Researcher: The target is an HD domain-containing protein from Bacillota, possibly just one domain of it. Its sequence is: MRNTNIIYELPFIQAHLEELDSLEATRIYCRHNLEHFLSVARICYTLCLEQKVNIPKDLIYTTALLHDLGRVEEIKHGTSHDHASVDLAIQALTYTDYTAEEQASILKAIGNHRGRDVATTDDTFVQLFKQADNLSRDCYNCRVRDLCKWSDERKNLHIKY

The starting design is a 92-residue minibinder: MSAKELLKEVREATKGMSLEEIAAFGSKENPSMENFVASLEEKGFTKEELKKFAKEAKAEASKYDDEESFFTLVMLRLIENRLDKTEAELAQ

Predicted complex (target, then binder):
């Protein structure tokens, strides 16, 4: 997990993680923090292993770490968090040894640009990452489940990962 | 010059490119990014204007969810990265 740890240790990444925790301190709904990001990474890697999809573990964890950090900019400025997360990711990826193809894969998954519908078959990693992000939500244990705007069909009402 | 004019130039530059091609365009060893920034300076953008307008153009592009706006945002961030790197090198 060489590249993921390089990114995690960047001062501006640490600052975003801390600021996001502060901005969401009173949030009653699902929070966006390192525990959530690592949950998404673990589920995505598990889905890859189950489906025999050969995506590097480091790349999956990098994507998960970066994918929602743009919520800081969204809360403060109203910028789409997907686009703000992509902007931050491009800056962070300059410190890694990922190839242009690997960087594009990370950016696609964060930016969700394959036609606005992650369910398309155009990119396997984007599909699995979006699925893992949804599965990371513990709706079966959520105190505010009945207030949540997700439909029951979208909610994870049973333990699956 | 203006953020809208920069946005137009960036959209034209990314026309027909894949995201893989855009990422490669901005790689450290690829002279294409330096040449593109130089061409913008020849059109009258100063380095200070490029930094300012790239931020404004990213904010504008971020309002839209279409593929073209996403590619534009990626390219604008790569331009900013190149400008920041050049400043650090000159400060040494």
């Amino acid at each position: 997990m060489r590249n993921t740890n390089i990114i995690y240790e960047l001062p501006f990444i640490q600052a975003h993680l801390e600021e996001l925790d502060s901005l969401e301190a009173t949030r009653i709904y699902c929070r966006h923090n390192l525990e959530h990001f690592l949950s998404v990474a673990r589920i995505c890697y598990t889905l890859c292993l189950e489906q025999k999809v050969n995506i590097p573990k480091d790349l999956i964890y990098t994507t998960a770490l970066l994918h929602d950090l743009g919520r800081v900019e969204e809360i403060k400025h109203g910028t789409s968090h997907d686009h703000a997360s992509v902007d931050l990711a491009i800056q962070a990826l300059t410190y890694t040894d990922y190839t242009a193809e690997e960087q594009a894969s990370i950016l696609k998954a964060i930016g969700n640009h394959r036609g606005r519908d992650v369910a398309t078959t155009d990119d396997t990693f984007v599909q699995l990452f979006k699925q893992a992000d949804n599965l990371s939500r513990d709706c079966y244990n959520c105190r505010v489940r009945d207030l949540c705007k997700w439909s029951d069909e979208r909610k994870n009402l049973h333990i699956k990962y | 010059m203006s953020a809208k004019e920069l946005l137009k130039e960036v959209r034209e530059a990314t026309k027909g490119m894949s995201l893989e091609e855009i990422a490669a365009f901005g790689s450290k060893e690829n002279p294409s990014m330096e040449n593109f920034v130089a061409s913008l300076e020849e059109k009258g953008f100063t380095k200070e204007e490029l930094k300012k307008f790239a931020k404004e153009a990213k904010a504008e592009a971020s309002k839209y969810d279409d593929e073209e706006s996403f590619f534009t945002l990626v390219m604008l961030r790569l331009i900013e990265n190149r400008l920041d790197k050049t400043e650090a090198e000159l400060a040494q």

Where does it sit?

Modeller: On a mostly helical surface that includes target H83, V86, D87 and I90 in one stretch, and A100, E101, A104, L107 and K108 in another. The binder faces it mainly with helices 2, 4 and 5. All structures and binding effects here are computed, not measured.

Researcher: The starting design is the running best for now. Binder L19, in helix 2, rests against target A104, L107 and K108, while loop residue D66 has no stable contact. How is the L19I, D66N mutant classified?

Modeller: As affinity-reducing in the prediction, so both substitutions are dropped. No reliable bound arrangement emerges, so the new contacts are unknown. Isoleucine branches closer to the backbone than leucine and may fit less well, but D66N could also be responsible.

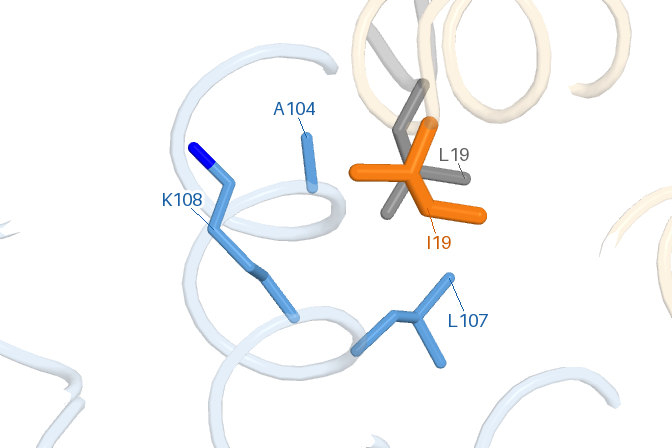
L19I is shown near target A104, L107 and K108, with the old side chain gray, the new one orange and target residues blue. Throughout, dashed lines are the polar contacts of just the one model drawn; the text follows the consensus of the predictions, so the two can differ.

Researcher: Binder A23 touches target A100. In helix 5, F70 meets target V86, L107 and G111, and L73 meets target H83. Should the A23S, F70W, L73N mutant bind worse than the running best?

Modeller: Yes, it is predicted to bind worse, and its placement is uncertain. Two nonpolar side chains become polar and a ring grows larger. Any of these might disturb the packing.

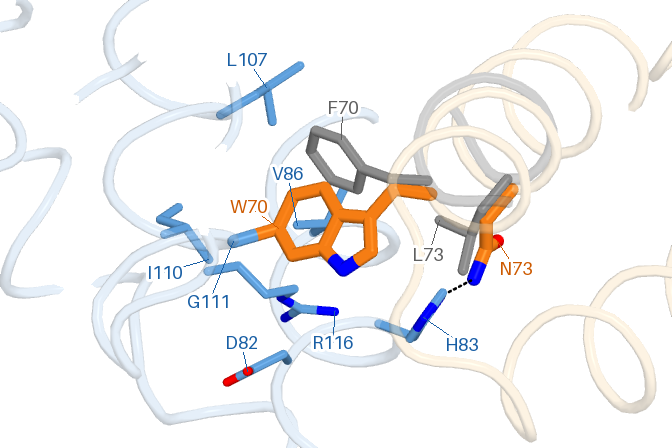
F70W and L73N are shown with target D82, H83, V86, L107, I110, G111 and R116.

Researcher: Binder N81, in helix 5, only grazes target I90, Q91 and T94. Is N81A predicted to bind more strongly?

Modeller: No, it is predicted to bind more weakly, and it cannot be placed with confidence. Asparagine's light contacts hardly explain that, though its amide may offer polar interactions that alanine cannot.

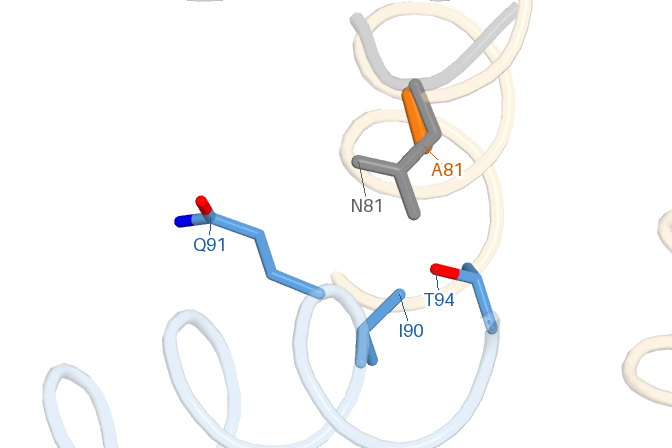
N81A is shown with target I90, Q91 and T94.

Researcher: Back in helix 2, binder A23 lies against target A100. Gain, loss or no change from A23V?

Modeller: A large predicted gain, making this the running best. V23 keeps target A100 and adds Q103 and A104. Its extra methyl groups probably fill space that alanine leaves empty. The gain comes even though binder E20 loses its contact with target A104 and its salt bridge to K108, and now sits near the like charge of target E101.

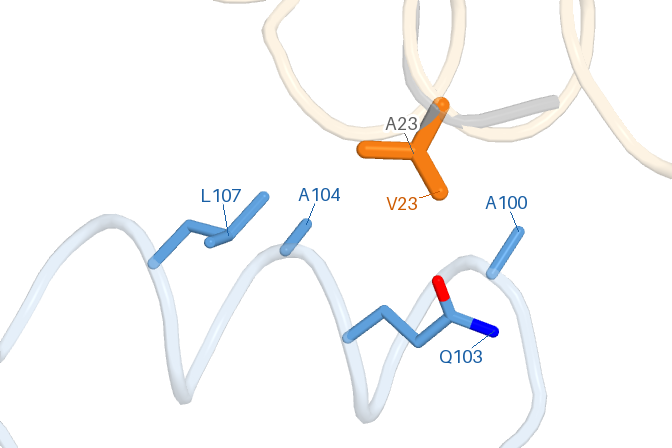
A23V is shown with target A100, Q103, A104 and L107.

Researcher: Binder S62, in helix 4, touches target H83 and makes a backbone hydrogen bond to it. Binder E41, in helix 3, has no lasting contact. What is the expected outcome of E41F with S62K?

Modeller: Probably diminished binding. K62 still touches target H83 but lacks the hydrogen bond, and binder L73 loses a contact with target V86. A long lysine may suit this spot less than a small serine. F41 still makes no steady contact, though it could affect the binder's own fold.

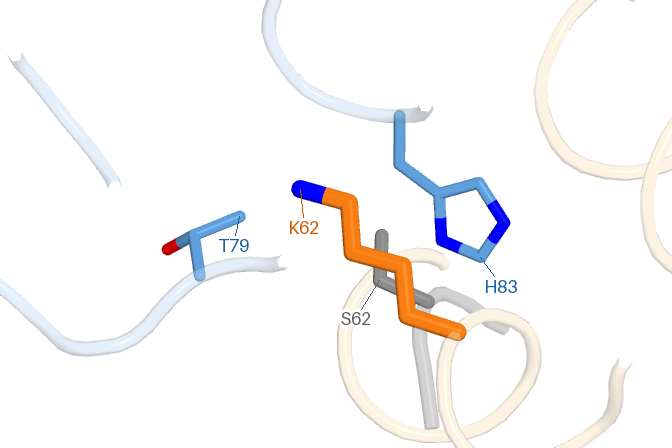
S62K is shown with target T79 and H83.

Researcher: Binder K58 in helix 4 and R77 in helix 5 both form salt bridges with target D87, and R77 also lies along target D87, I90 and Q91. Binder E67 has no regular partner on the target. How is K58R, E67T, R77Q classified?

Modeller: As affinity-reducing, by prediction. R58 keeps its salt bridge and T67 brushes target V118. Q77 stays against target D87 and I90 but loses Q91 and the salt bridge. Removing that positive charge is a plausible cost, even with binder E80 no longer close to the like-charged target D87, but it is not isolated here.

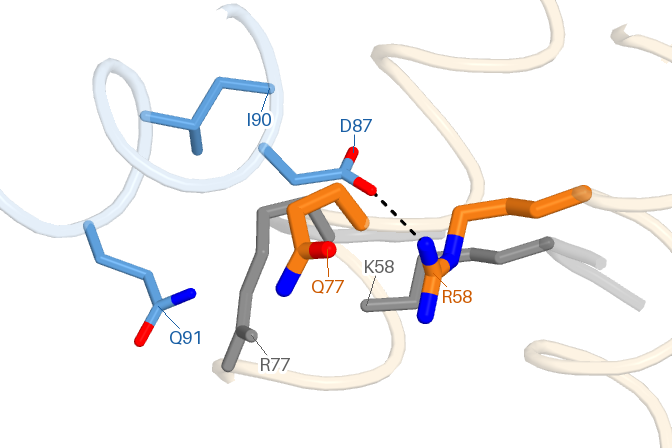
R77Q and K58R are shown with target D87, I90 and Q91.

Researcher: Binder E20 touches target A100 and E101, binder S69 has no stable contact, and binder N81 skims target I90, Q91 and T94. Should E20Y, S69Y, N81T bind worse than the running best?

Modeller: Yes, far worse in the prediction. Y20 touches the same target residues without the charge repulsion, Y69 finds no steady partner, and T81 skims only target I90 and T94. Binder L19 gains target L107, while binder L73 loses target V86. These modest shifts do not explain so large a drop.

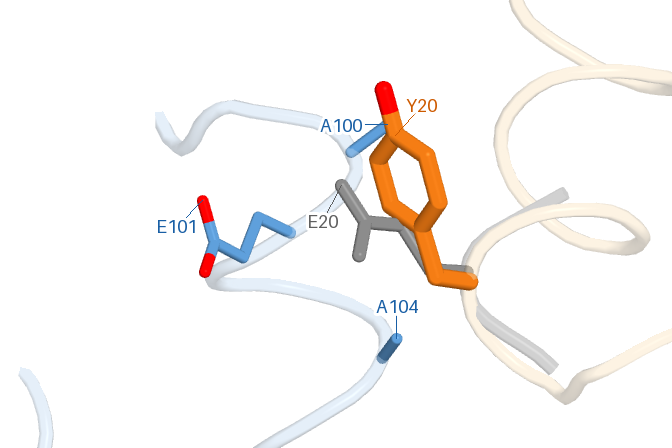
E20Y is shown with target A100, E101 and A104.

Researcher: The running best still carries only A23V. In its helix 5, L73 contacts target H83 and V86, while T72 has no consistent contact. Is T72A with L73F predicted to bind more strongly?

Modeller: Yes, stronger binding is predicted, and both substitutions join the running best. F73 covers target H83, V86 and now D87, although binder R77 loses target Q91 and binder L78 loosens from target I90. The broad ring probably covers this surface better than leucine. A72 makes no steady contact, but alanine favors helices and may contribute.

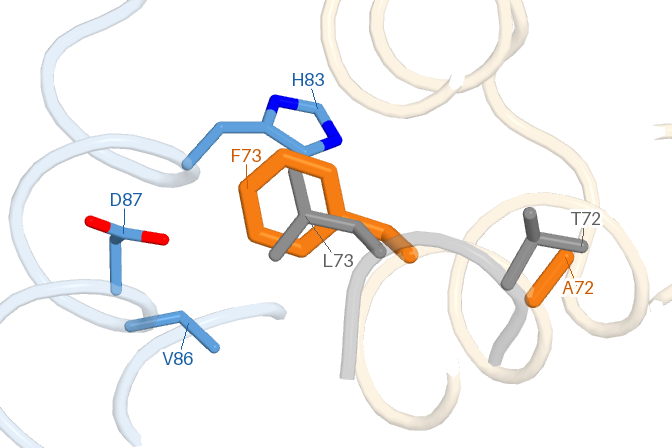
L73F and T72A are shown with target H83, V86 and D87.

Researcher: Binder E20 still sits against target A100 and the acidic E101, and binder K58 pairs with target D87. Gain, loss or no change from E20L with K58R?

Modeller: A predicted loss. L20 removes the repulsion and adds target A104, and binder L19 gains target L107. R58 keeps the salt bridge, but binder R77 no longer packs against target D87, and binder E80 is no longer near it. The larger arginine head might disturb that charged cluster, or leucine might fit poorly. The two cannot be separated.

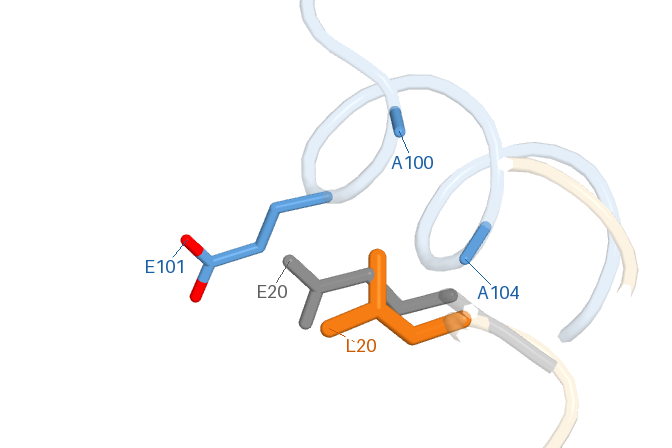
E20L is shown with target A100, E101 and A104.

Researcher: Binder F73 spans target H83, V86 and D87, and binder L78, in the same helix, just reaches target I90. What is the expected outcome of F73S with L78K?

Modeller: Probably greatly diminished binding. S73 keeps only a faint contact with target H83, and K78 has no stable one. New contacts from binder F70 to target K108 and from binder R77 to target Q91 do not compensate. Losing the ring likely leaves a gap, and a charge at binder position 78 may add to the cost.

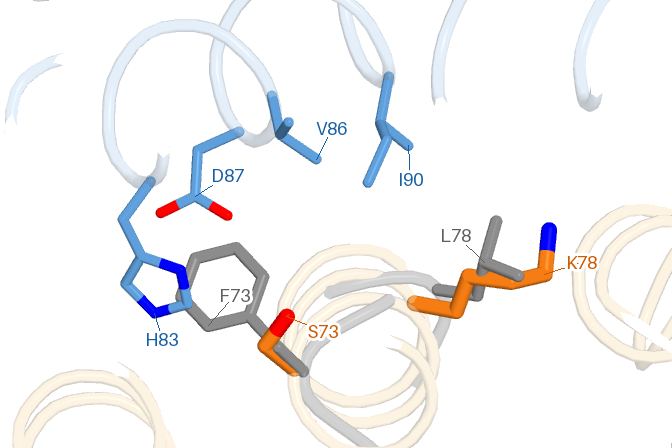
F73S and L78K are shown with target H83, V86, D87 and I90.

Researcher: Binder V23 nestles against target A100, Q103 and A104. How is V23I classified?

Modeller: As about neutral for predicted affinity, so valine stays. I23 keeps those contacts and also reaches target L107. Valine seems to fill the useful space already, with room for one more carbon but no clear reward.

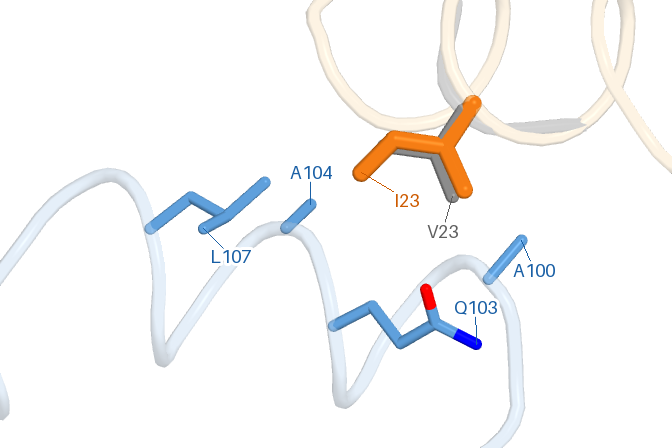
V23I is shown with target A100, Q103, A104 and L107.

Researcher: Binder F70 touches target V86 and G111. Binder R77 lies against target I90 and D87, forming its salt bridge with the latter. Should F70Y with R77K bind worse than the running best?

Modeller: No, it is expected to bind about the same, and neither is carried forward. Y70 keeps the ring's contacts and hydrogen-bonds to the backbone of target L107, which binder L19 now touches. K77 keeps the packing and salt bridge, and both it and binder N81 hydrogen-bond to target Q91. Preserving the ring and the charge probably preserves the fit, while the new hydrogen bonds may merely replace bonds to water.

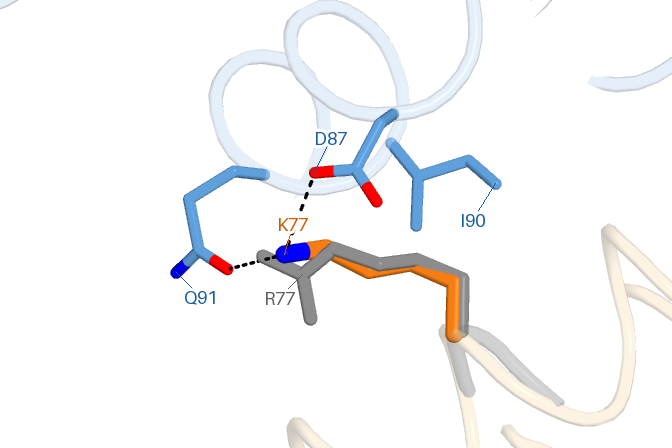
R77K is shown with target D87, I90 and Q91.

Researcher: Binder E20 contacts target A100 and E101. Binder A61 in helix 4 and F71 in helix 5 have no persistent target contact. Is E20V, A61L, F71N predicted to bind more strongly?

Modeller: Yes, the prediction is stronger binding, and this becomes the running best. V20 touches target A100, E101 and A104 without repulsion, L61 grazes target H83, and N71 has no steady contact. Binder R77 regains target Q91, binder L78 settles onto target I90, and binder N81 hydrogen-bonds to that residue's backbone. Compact valine may suit position 20, but leucine reaches the same residues in a losing mutant, so A61L or F71N may share the credit.

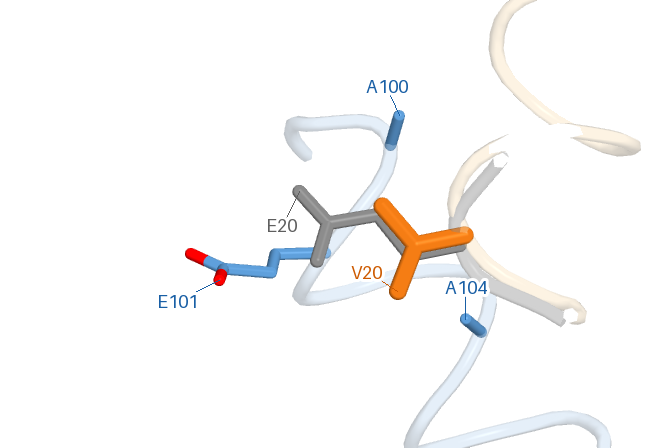
E20V is shown with target A100, E101 and A104.

Researcher: Binder V74, in helix 5, rests on target I90. Gain, loss or no change from V74Y?

Modeller: A large predicted loss. Y74 keeps target I90 and reaches L107, but binder F70 loses target G111 and binder L78 loses target I90. Tyrosine is probably too bulky here and pushes neighboring turns of the helix away from the target.

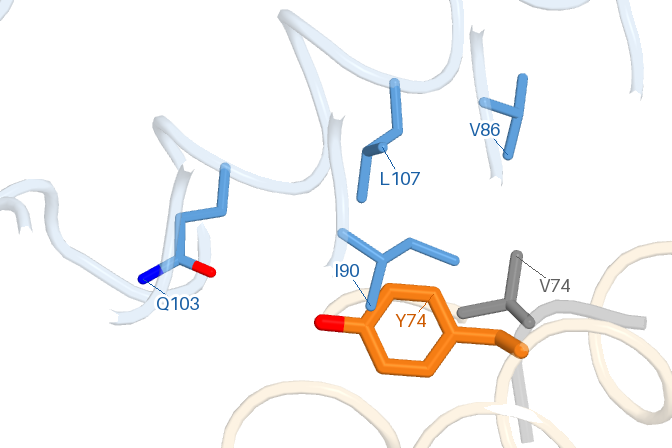
V74Y is shown with target V86, I90, Q103 and L107.

Researcher: Binder V20 meets target A100, E101 and A104, and binder S62 meets target H83. What is the expected outcome of V20Y with S62N?

Modeller: Probably diminished binding. Y20 loses target A104, N62 touches target T79 instead of H83, and binder R77 loses its salt bridge to target D87. Either larger side chain might shift how the binder sits.

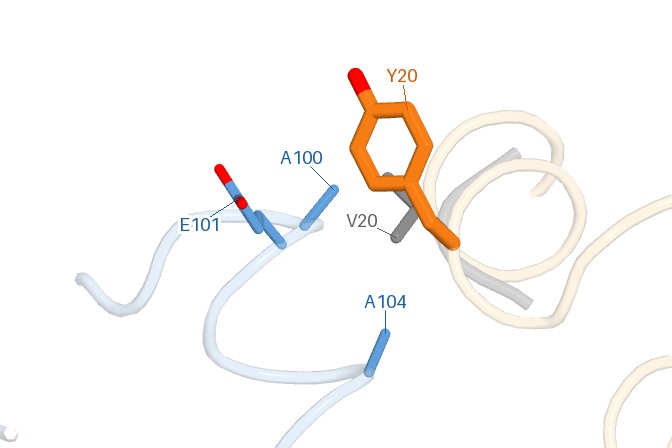
V20Y is shown with target A100, E101 and A104.

Researcher: Which design is best overall?

Modeller: The one carrying E20V, A23V, A61L, F71N, T72A and L73F. It is predicted to bind far better than the start, with a confidently modelled interface. Its sequence is: MSAKELLKEVREATKGMSLVEIVAFGSKENPSMENFVASLEEKGFTKEELKKFAKEAKAELSKYDDEESFNAFVMLRLIENRLDKTEAELAQ

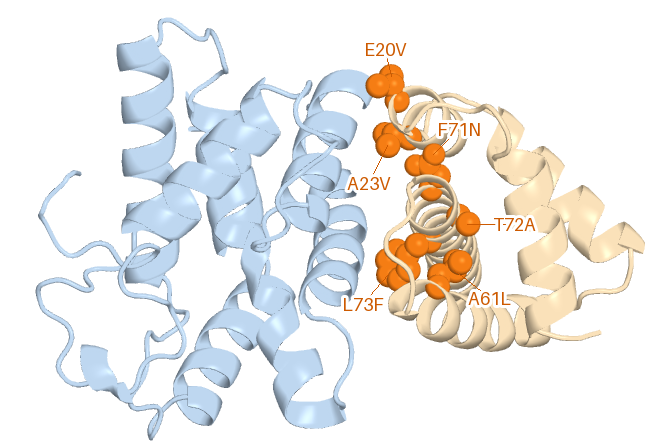
The final complex is shown with the target pale blue, the binder pale orange and the side chains that differ from the start as orange spheres.

Researcher: What does this target want from a binder?

Modeller: The predictions favor nonpolar packing from binder helix 2 onto the patch around target A100 and A104. The clearest case is valine or isoleucine at binder position 23, accompanied by L19 and, less certainly, V20.

On binder helix 5, they favor aromatic rings at 70 and 73 over target V86, with 73 also covering target H83, and a compact V74 and nonpolar L78 against target I90. A positive charge at binder 77, arginine or lysine, joins binder K58 in pairing with target D87. Binder N81 is worth keeping, as is probably the small S62 beside target H83.

They most directly disfavor a bulky tyrosine at binder 74 and alanine at 81. On the weaker evidence of combined substitutions, avoid tyrosine at 20, arginine at 58, larger side chains at 62, small polar ones at 73, a neutral one at 77 and lysine at 78.